# Designing a nanobody against an actinomycete ABM domain protein

The target was an ABM domain-containing protein from Actinomycetes. The site covered a helical surface, with both nonpolar and charged side chains, and a neighboring strand. All structures and binding outcomes described here were computed, and none came from an experiment.

Target sequence: MPYAVIARYRVAPEDTAVVRAALEKMRTHTLREPGNLLYILHTDPADPAIFTIYEQYADESGFEAHKNTPHFAEHILGTIFPRLTERVVSFGSVLD

Starting nanobody (VHH): QVQLVETGGGLVQAGGSLRLSCATSGFTISGQPMGWYRQAPGKERELVASITNKSKEYYADSVKGRFTISRDNAKNTISLEMNSLKPDDTAVYYCNIDRGGPRDKINWGQGTQVTVSS

Backbone model:
């Protein structure tokens, strides 16, 4: 069964544009990973400083490989992580 | 309870060396990306170096060739070897780990001060 990751990020309002740009770059690179099945970016309709990322991988090892990529280091660890005020990550197995 | 404790800072002259250490407890660092960040007064916190669960290393351009990140999974520590230090490296240095979970607020420790004098 595909392995799902649901990440919710909150940033300061002034960081919204920088974080959005980094997430768009993350999406471009992540969609090329052999283990990634999808990578969908969302904003909260009531609060543009809240992002949700819905991700699916062929299995959990695909998500582990994702965390080892240079784009993860550059964009998640380098740009996004130091600007986060909150980060919530949930995991799931995709039901048919 | 998860804890991250930075040590090894101090005052050094330009050109000198320091080794920072990040002791972790309450979780196992194996399998997790980790990084060293720094924040100078009046500046944003920036990533200095990171290391993946497969020990791939990434560095900010300002420190490439001078800093080395390493991981010791047996001791549950990460380290930052800093050589050829410059006054511009003066900052508080923090370690952190990219771990997720429900209601996970990002918490930074007190860090360790590095001061490089000319």
């Amino acid at each position: 069964m595909p392995y799902a990751v649901i990440a919710r990020y909150r940033v300061a309002p002034e960081d919204t544009a920088v974080v959005r740009a980094a997430l768009e770059k993350m999406r471009t690179h992540t969609l090329r990973e052999p283990g990634n099945l999808l990578y969908i970016l969302h904003t909260d309709p009531a609060d543009p400083a809240i992002f949700t990322i819905y991700e699916q991988y062929a299995d959990e090892s695909g998500f582990e490989a994702h965390k080892n990529t240079p784009h993860f280091a550059e964009h998640i660890l380098g740009t996004i992580f130091p600007r986060l005020t909150e980060r919530v990550v949930s995991f799931g197995s995709v039901l048919d | 309870q998860v804890q991250l404790v930075e040590t090894g800072g101090g005052l050094v002259q330009a050109g000198g060396s320091l080794r920072l250490s990040c002791a972790t407890s309450g979780f196992t660092i194996s399998g997790q990306p980790m990084g060293w960040y720094r924040q100078a007064p009046g500046k944003e916190r920036e990533l200095v170096a990171s290391i993946t669960n497969k020990s791939k290393e990434y560095y900010a351009d300002s420190v490439k060739g001078r800093f080395t990140i390493s991981r010791d999974n047996a001791k549950n520590t990460i380290s930052l070897e800093m050589n050829s230090l410059k006054p511009d490296d003066t900052a508080v240095y923090y370690c952190n780990i990219d771990r997720g979970g429900p209601r996970d607020k990002i918490n930074w420790g007190q860090g360790t001060q590095v001061t490089v004098s000319s």

Residues are numbered sequentially along each chain, not by an antibody scheme. In the starting model, the binder's CDR2 lay around target N68, its framework covered target L77 through R83, and its CDR3 reached from target F72 to the strand at R87 and V89. Each trial mutated the best binder so far, called the parent.

## CDR3 and the loops along the helical face

Trial 1 made D98F in CDR3, and the predicted effect was positive. The aspartate had formed a salt bridge with target R87 while lying against the nonpolar F72 and L77. Phenylalanine gave up that charge pair but still touched those residues, and also reached target I76 and F81. An aromatic ring probably suited this greasy patch better than a carboxylate, which is costly to remove from water. This variant became the parent.

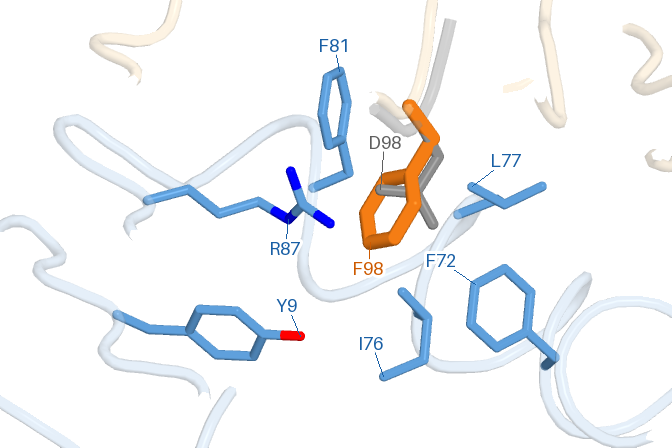
D98F among target F72, I76, L77, F81 and R87, with the old side chain gray, the new one orange and target residues blue. Dashes in these pictures mark polar contacts in a single prediction; the text goes by what most predictions agree on, which may be fewer bonds.

Trial 2, G31L/I106L, ranked about level with the parent and was not kept. In CDR1, position 31 only grazed target E64 and K67 either way, although binder Q32 gained a hydrogen bond to K67. In CDR3, leucine 106 stayed against target F81 and L84 while exchanging R87 for T85 and E86, as might fit a conservative swap.

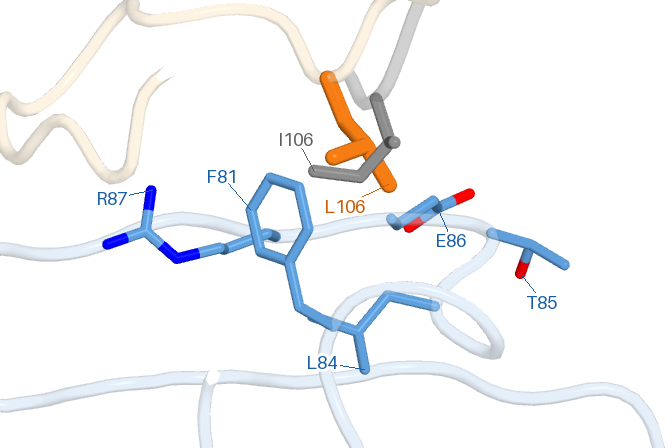
I106L beside target F81 and L84 through R87.

Trial 3, Y58N/N96W, gave a far poorer predicted binder. The CDR2 tyrosine had hydrogen-bonded to the backbone of target N68 and rested on P70 and A73, whereas asparagine hardly reached A73. At CDR3 position 96, tryptophan met target F81 as asparagine had. Either the lost ring or the added bulk could have been responsible.

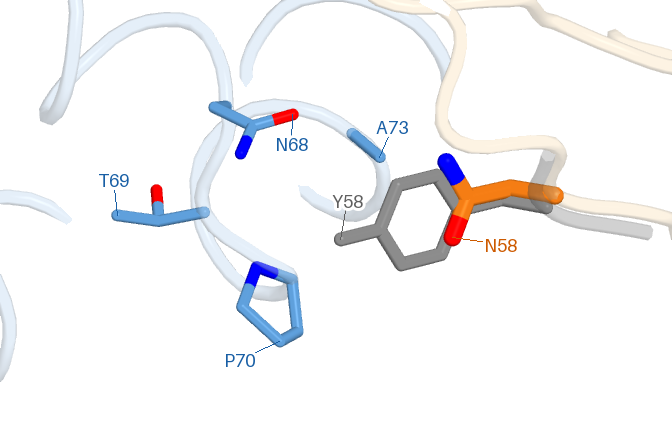
Y58N near target N68, T69, P70 and A73.

Trial 4, F98G/I106L, ranked far worse. The variant could not be placed reliably on the target, so its contacts were unknown. Since I106L had been tolerated in trial 2, the likelier cause was glycine 98, which removed the ring from the nonpolar patch and may have loosened CDR3.

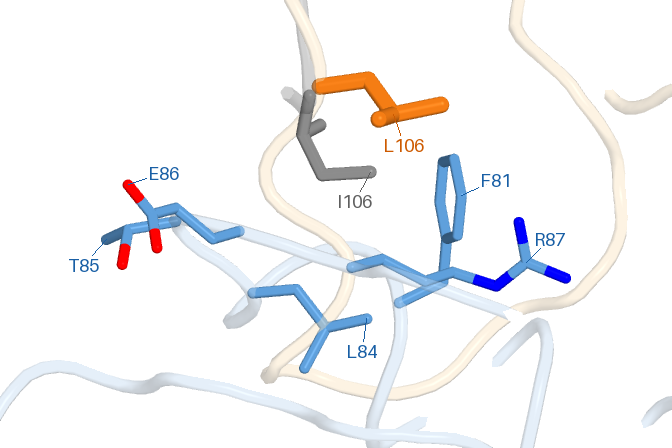
I106L near target F81, L84 and R87, with the variant laid onto the parent's pose.

Trial 5 combined S50R/R99Y, with a strongly negative predicted effect. Again, no dependable binding arrangement emerged. In the parent, CDR2 serine 50 sat just within reach of target A73 and L77, and CDR3 arginine 99 used its backbone to bond with target R87. A long, charged residue at 50 might have fitted badly, but neither mutation was tested alone.

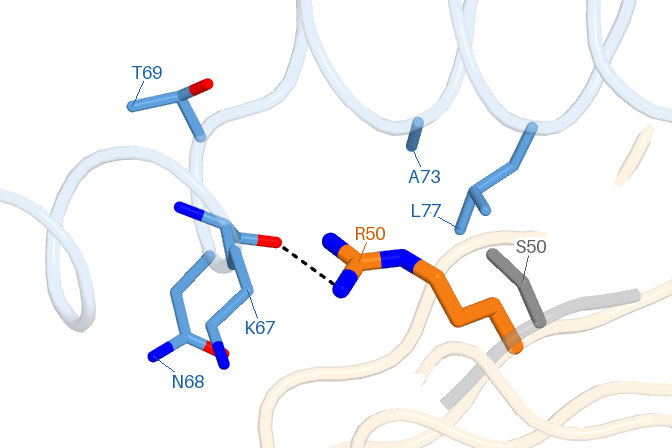
S50R near target K67, N68, A73 and L77.

## CDR2 around target N68

Trial 6, N53S/Y58N in CDR2, made little predicted difference, and the parent stayed. Serine 53 retained a hydrogen bond to target E64 and added one to N68, while asparagine 58 contacted only target A73. Tolerance of Y58N here pointed toward N96W as the problem in trial 3, unless the serine was compensating.

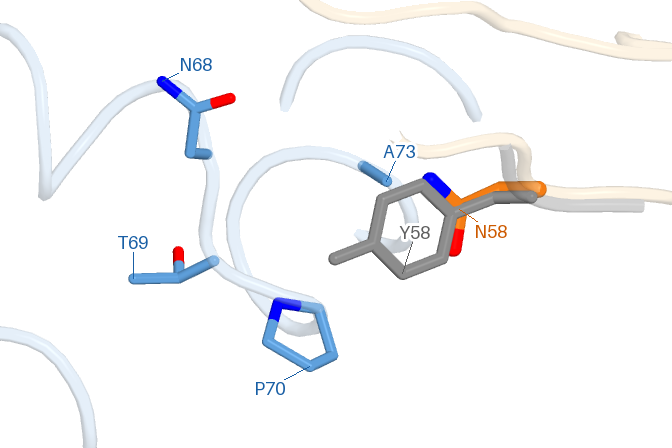
Y58N alongside target N68, P70 and A73.

Trial 7, T52V/R99K, was expected to hurt binding. Valine lay against target K67 and N68 but lacked the hydroxyl with which threonine had bonded to N68. Binder Y58 also lost its hold on target N68 and P70. Lysine 99 preserved the backbone bond to target R87, making the missing hydroxyl the more plausible explanation.

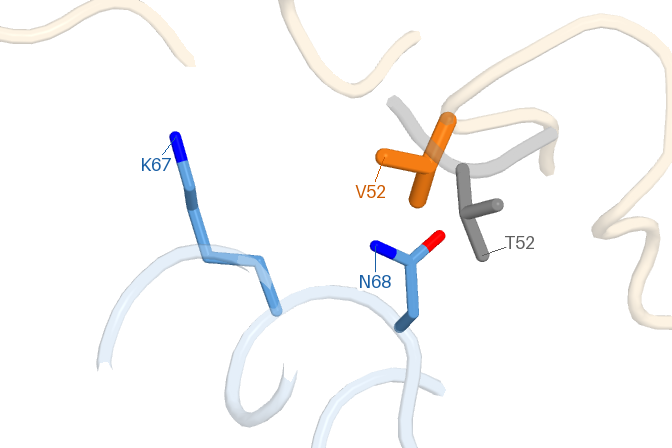
T52V next to target K67 and N68.

Trial 8, T52S/K54R, produced a better predicted binder. Serine 52 maintained the hydrogen bond to target N68. Lysine 54 had only brushed N68, whereas arginine lay along target E64, A65 and N68, and binder N53 now touched target K67. CDR2 seemed to sit more closely on the helix, though the gain could not be assigned to either mutation. Both were carried forward.

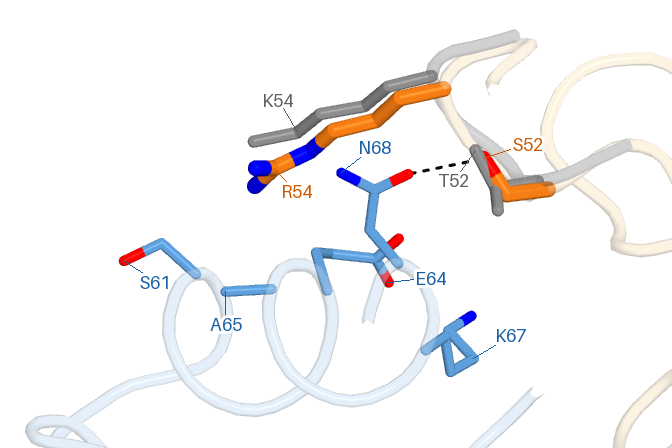
T52S/K54R with target E64, A65, K67 and N68.

## The surfaces around target F81 and E64

Trial 9, N96I/P102L in CDR3, ranked far worse than the new parent. Local contacts did not explain it: position 96 still touched target F81, and 102 remained at the fringe of target V88 and V89. Farther away, binder P33 lost target F72, and binder Y58 lost target N68 and P70, suggesting a shift in how the nanobody sat.

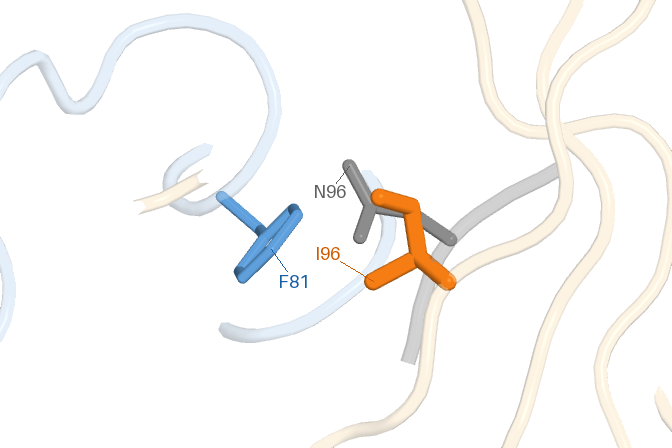
N96I beside target F81.

For trial 10, I106S alone, the predicted effect was negative. Isoleucine had lain across target F81 and the stretch from L84 to R87, while serine made only glancing contact. Together with the earlier tolerance of leucine, this suggested a need for a sizable nonpolar side chain.

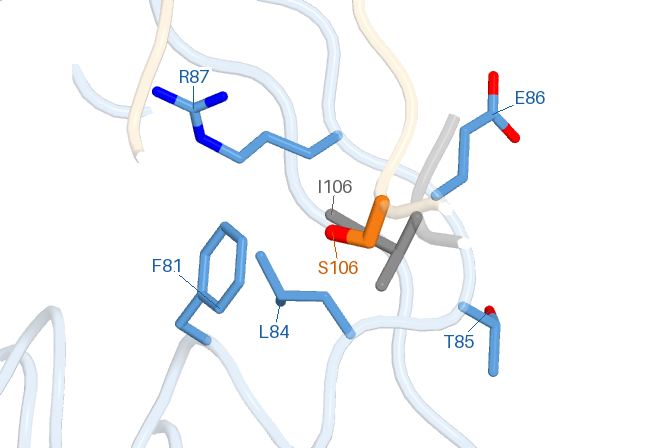
I106S facing target F81 and L84 through R87.

Trial 11, S50V/R54N, was expected to hurt considerably. Valine 50 gained contact with target L77, but asparagine 54 gave up target E64 and A65, staying against N68 with a new hydrogen bond from its own backbone. Binder P33 and K56 also lost target F72 and N68, respectively. Extra nonpolar contact at one spot evidently did not ensure a better overall fit.

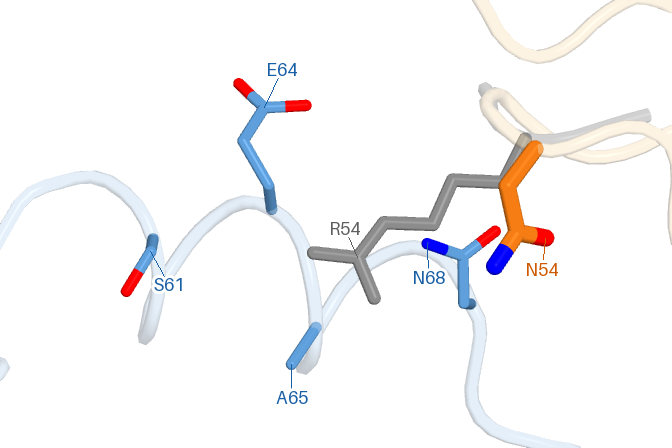
R54N near target S61, E64, A65 and N68.

Trial 12, N53D/I106T, was a much poorer predicted binder. Asparagine 53 had hydrogen-bonded to target E64, whereas aspartate put a negative charge near that glutamate, despite bonding to N68. Threonine 106 lost target F81 and scarcely met L84 through R87. Charge repulsion and reduced packing may both have contributed.

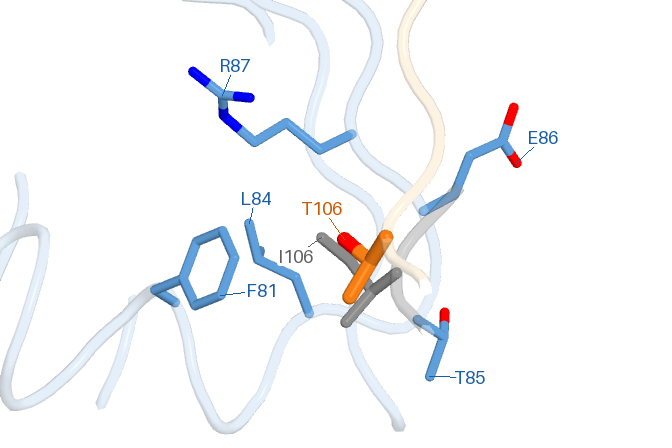
I106T with target F81, L84, T85, E86 and R87.

## The CDR3 tip and the CDR2 edge

Trial 13, G100D/G101I, ranked better. Where glycine 100 had made little contact, aspartate formed salt bridges with target K67 and R87 and lay against F63 and F91. Isoleucine 101 barely reached target V89, and the backbone pairing with V89 passed from binder position 101 to P102. Placing an acid between basic residues was a plausible source of the gain, though reshaping the loop may also have mattered. Both mutations entered the parent.

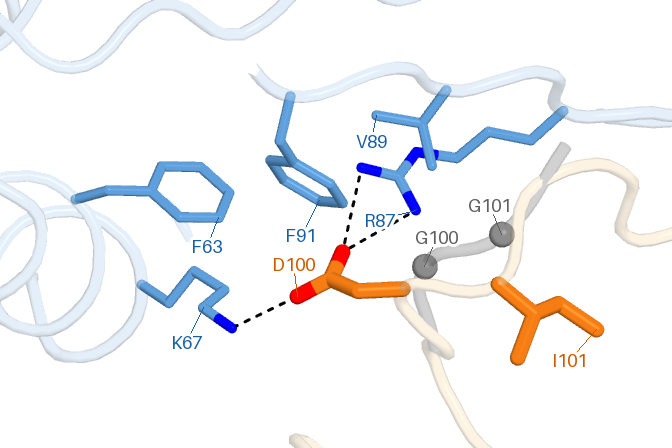
G100D/G101I among target F63, K67, R87, V89 and F91.

Trial 14, N53G/R54L, had an essentially neutral predicted effect and was not adopted. Glycine 53 lost the hydrogen bonds to target E64 and N68. Leucine 54 left target E64 and A65 but still touched N68, bonding to it through the binder backbone. These losses cost surprisingly little, which suggested that R54 was dispensable and cast some suspicion on S50V in trial 11.

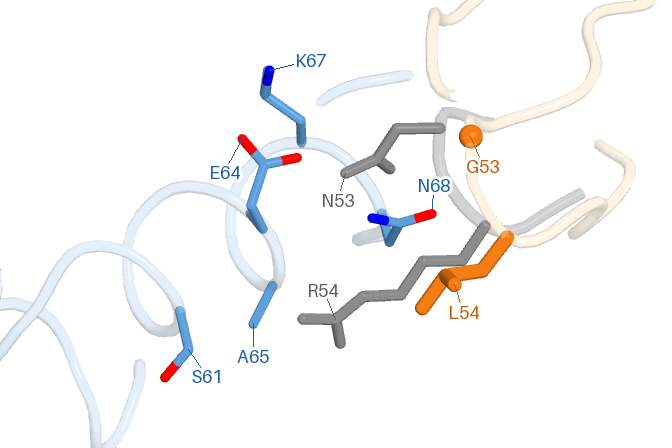
N53G/R54L near target E64, A65, K67 and N68.

Trial 15, D100G/P102I, gave a poorer predicted binder. Returning to glycine removed the salt bridges with target K67 and R87, and replacing proline lost the backbone bond to target V89. The result fitted a useful role for D100, but the proline's contribution could not be separated from it.

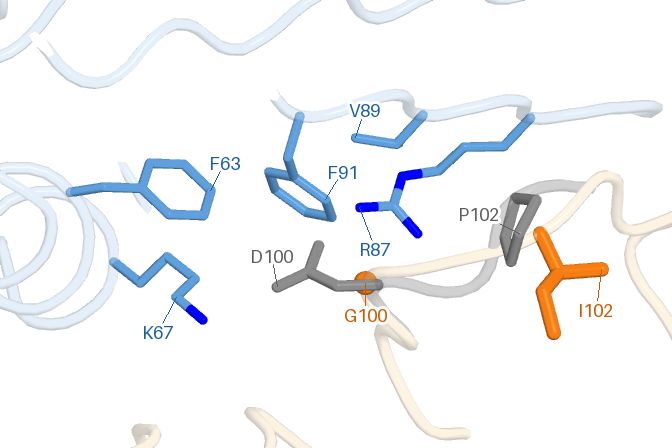
D100G/P102I with target K67, R87, V89 and F91.

Trial 16, the single mutation S52Y, ranked worse. Tyrosine made new hydrogen bonds to target E64 and K67 but dropped the one to N68. Its binder neighbor N53 lost target E64 and K67 while gaining a bond to N68. As with valine in trial 7, the inference was that position 52 favored a small hydroxyl-bearing residue able to bond with N68.

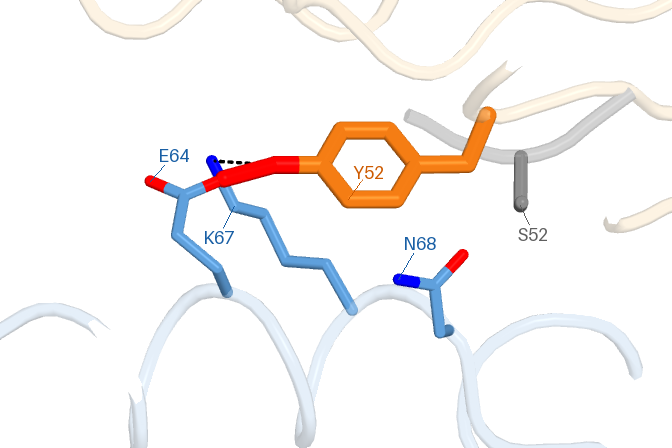
S52Y beside target E64, K67 and N68.

In trial 17, F98I/D100R, the predicted effect was strongly negative. The modelled complex was too uncertain to supply contacts. Isoleucine removed the aromatic ring from position 98, and arginine reversed the charge that had paired with target K67 and R87. Either could have disrupted the fit.

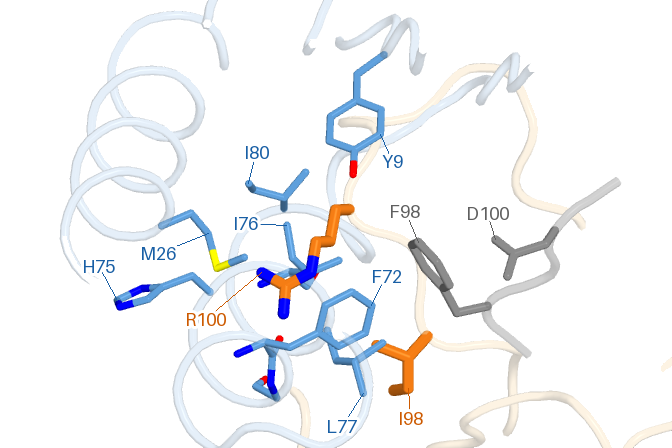
F98I/D100R laid onto the parent's pose, with target F72, I76 and L77 among the residues drawn.

Trial 18, Y58S, was expected neither to help nor to hurt, so the parent was retained. Serine gave up the bond to the backbone of target N68 and the packing against T69 and P70, and only skimmed A73. Binder K56 meanwhile regained target N68. This isolated change indicated that the tyrosine mattered less than its contacts implied.

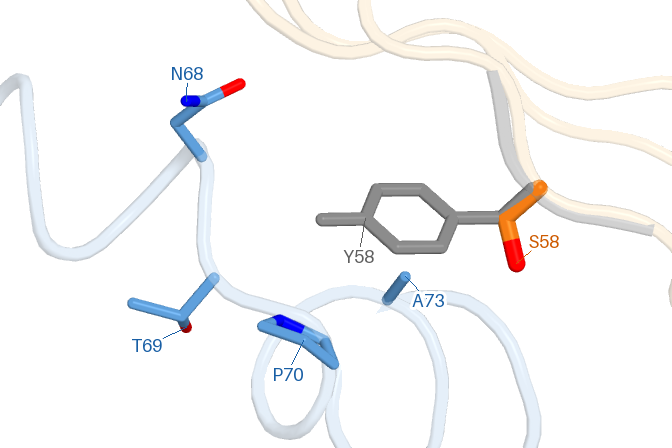
Y58S next to target N68, T69, P70 and A73.

## The interface as a whole

The best design came from trial 13 and carried T52S/K54R/D98F/G100D/G101I. It was a far better predicted binder than the starting nanobody, and its interface was modelled with confidence.

Final sequence: QVQLVETGGGLVQAGGSLRLSCATSGFTISGQPMGWYRQAPGKERELVASISNRSKEYYADSVKGRFTISRDNAKNTISLEMNSLKPDDTAVYYCNIFRDIPRDKINWGQGTQVTVSS

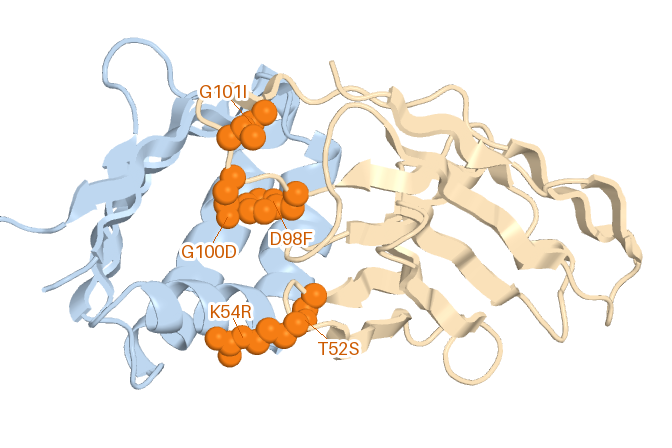
The whole final complex, with the target pale blue, the binder pale orange and side chains that differ from the start as orange spheres.

The predictions favored a binder anchored through CDR3. The clearest preferences were phenylalanine at 98, against target F72, I76, L77 and F81, and isoleucine or leucine at 106, against target F81 and L84. Aspartate at 100, between target K67 and R87, was also favored, though only tested in paired mutations. In CDR2, position 52 did best with serine or threonine bonded to target N68. Backbone pairing along the target strand and packing by binder Y37, L47 and W108 completed the interface, although those framework residues were never varied.

Binder positions 53, 54 and 58 were more forgiving. The predictions argued against a small polar residue at 106 or a bulky one at 52. With less certainty, because the mutations came in pairs, they also disfavored losing the ring at 98, enlarging S50, putting large nonpolar residues at 96, and introducing like charges, whether an acid at 53 beside target E64 or a base at 100 beside target K67 and R87.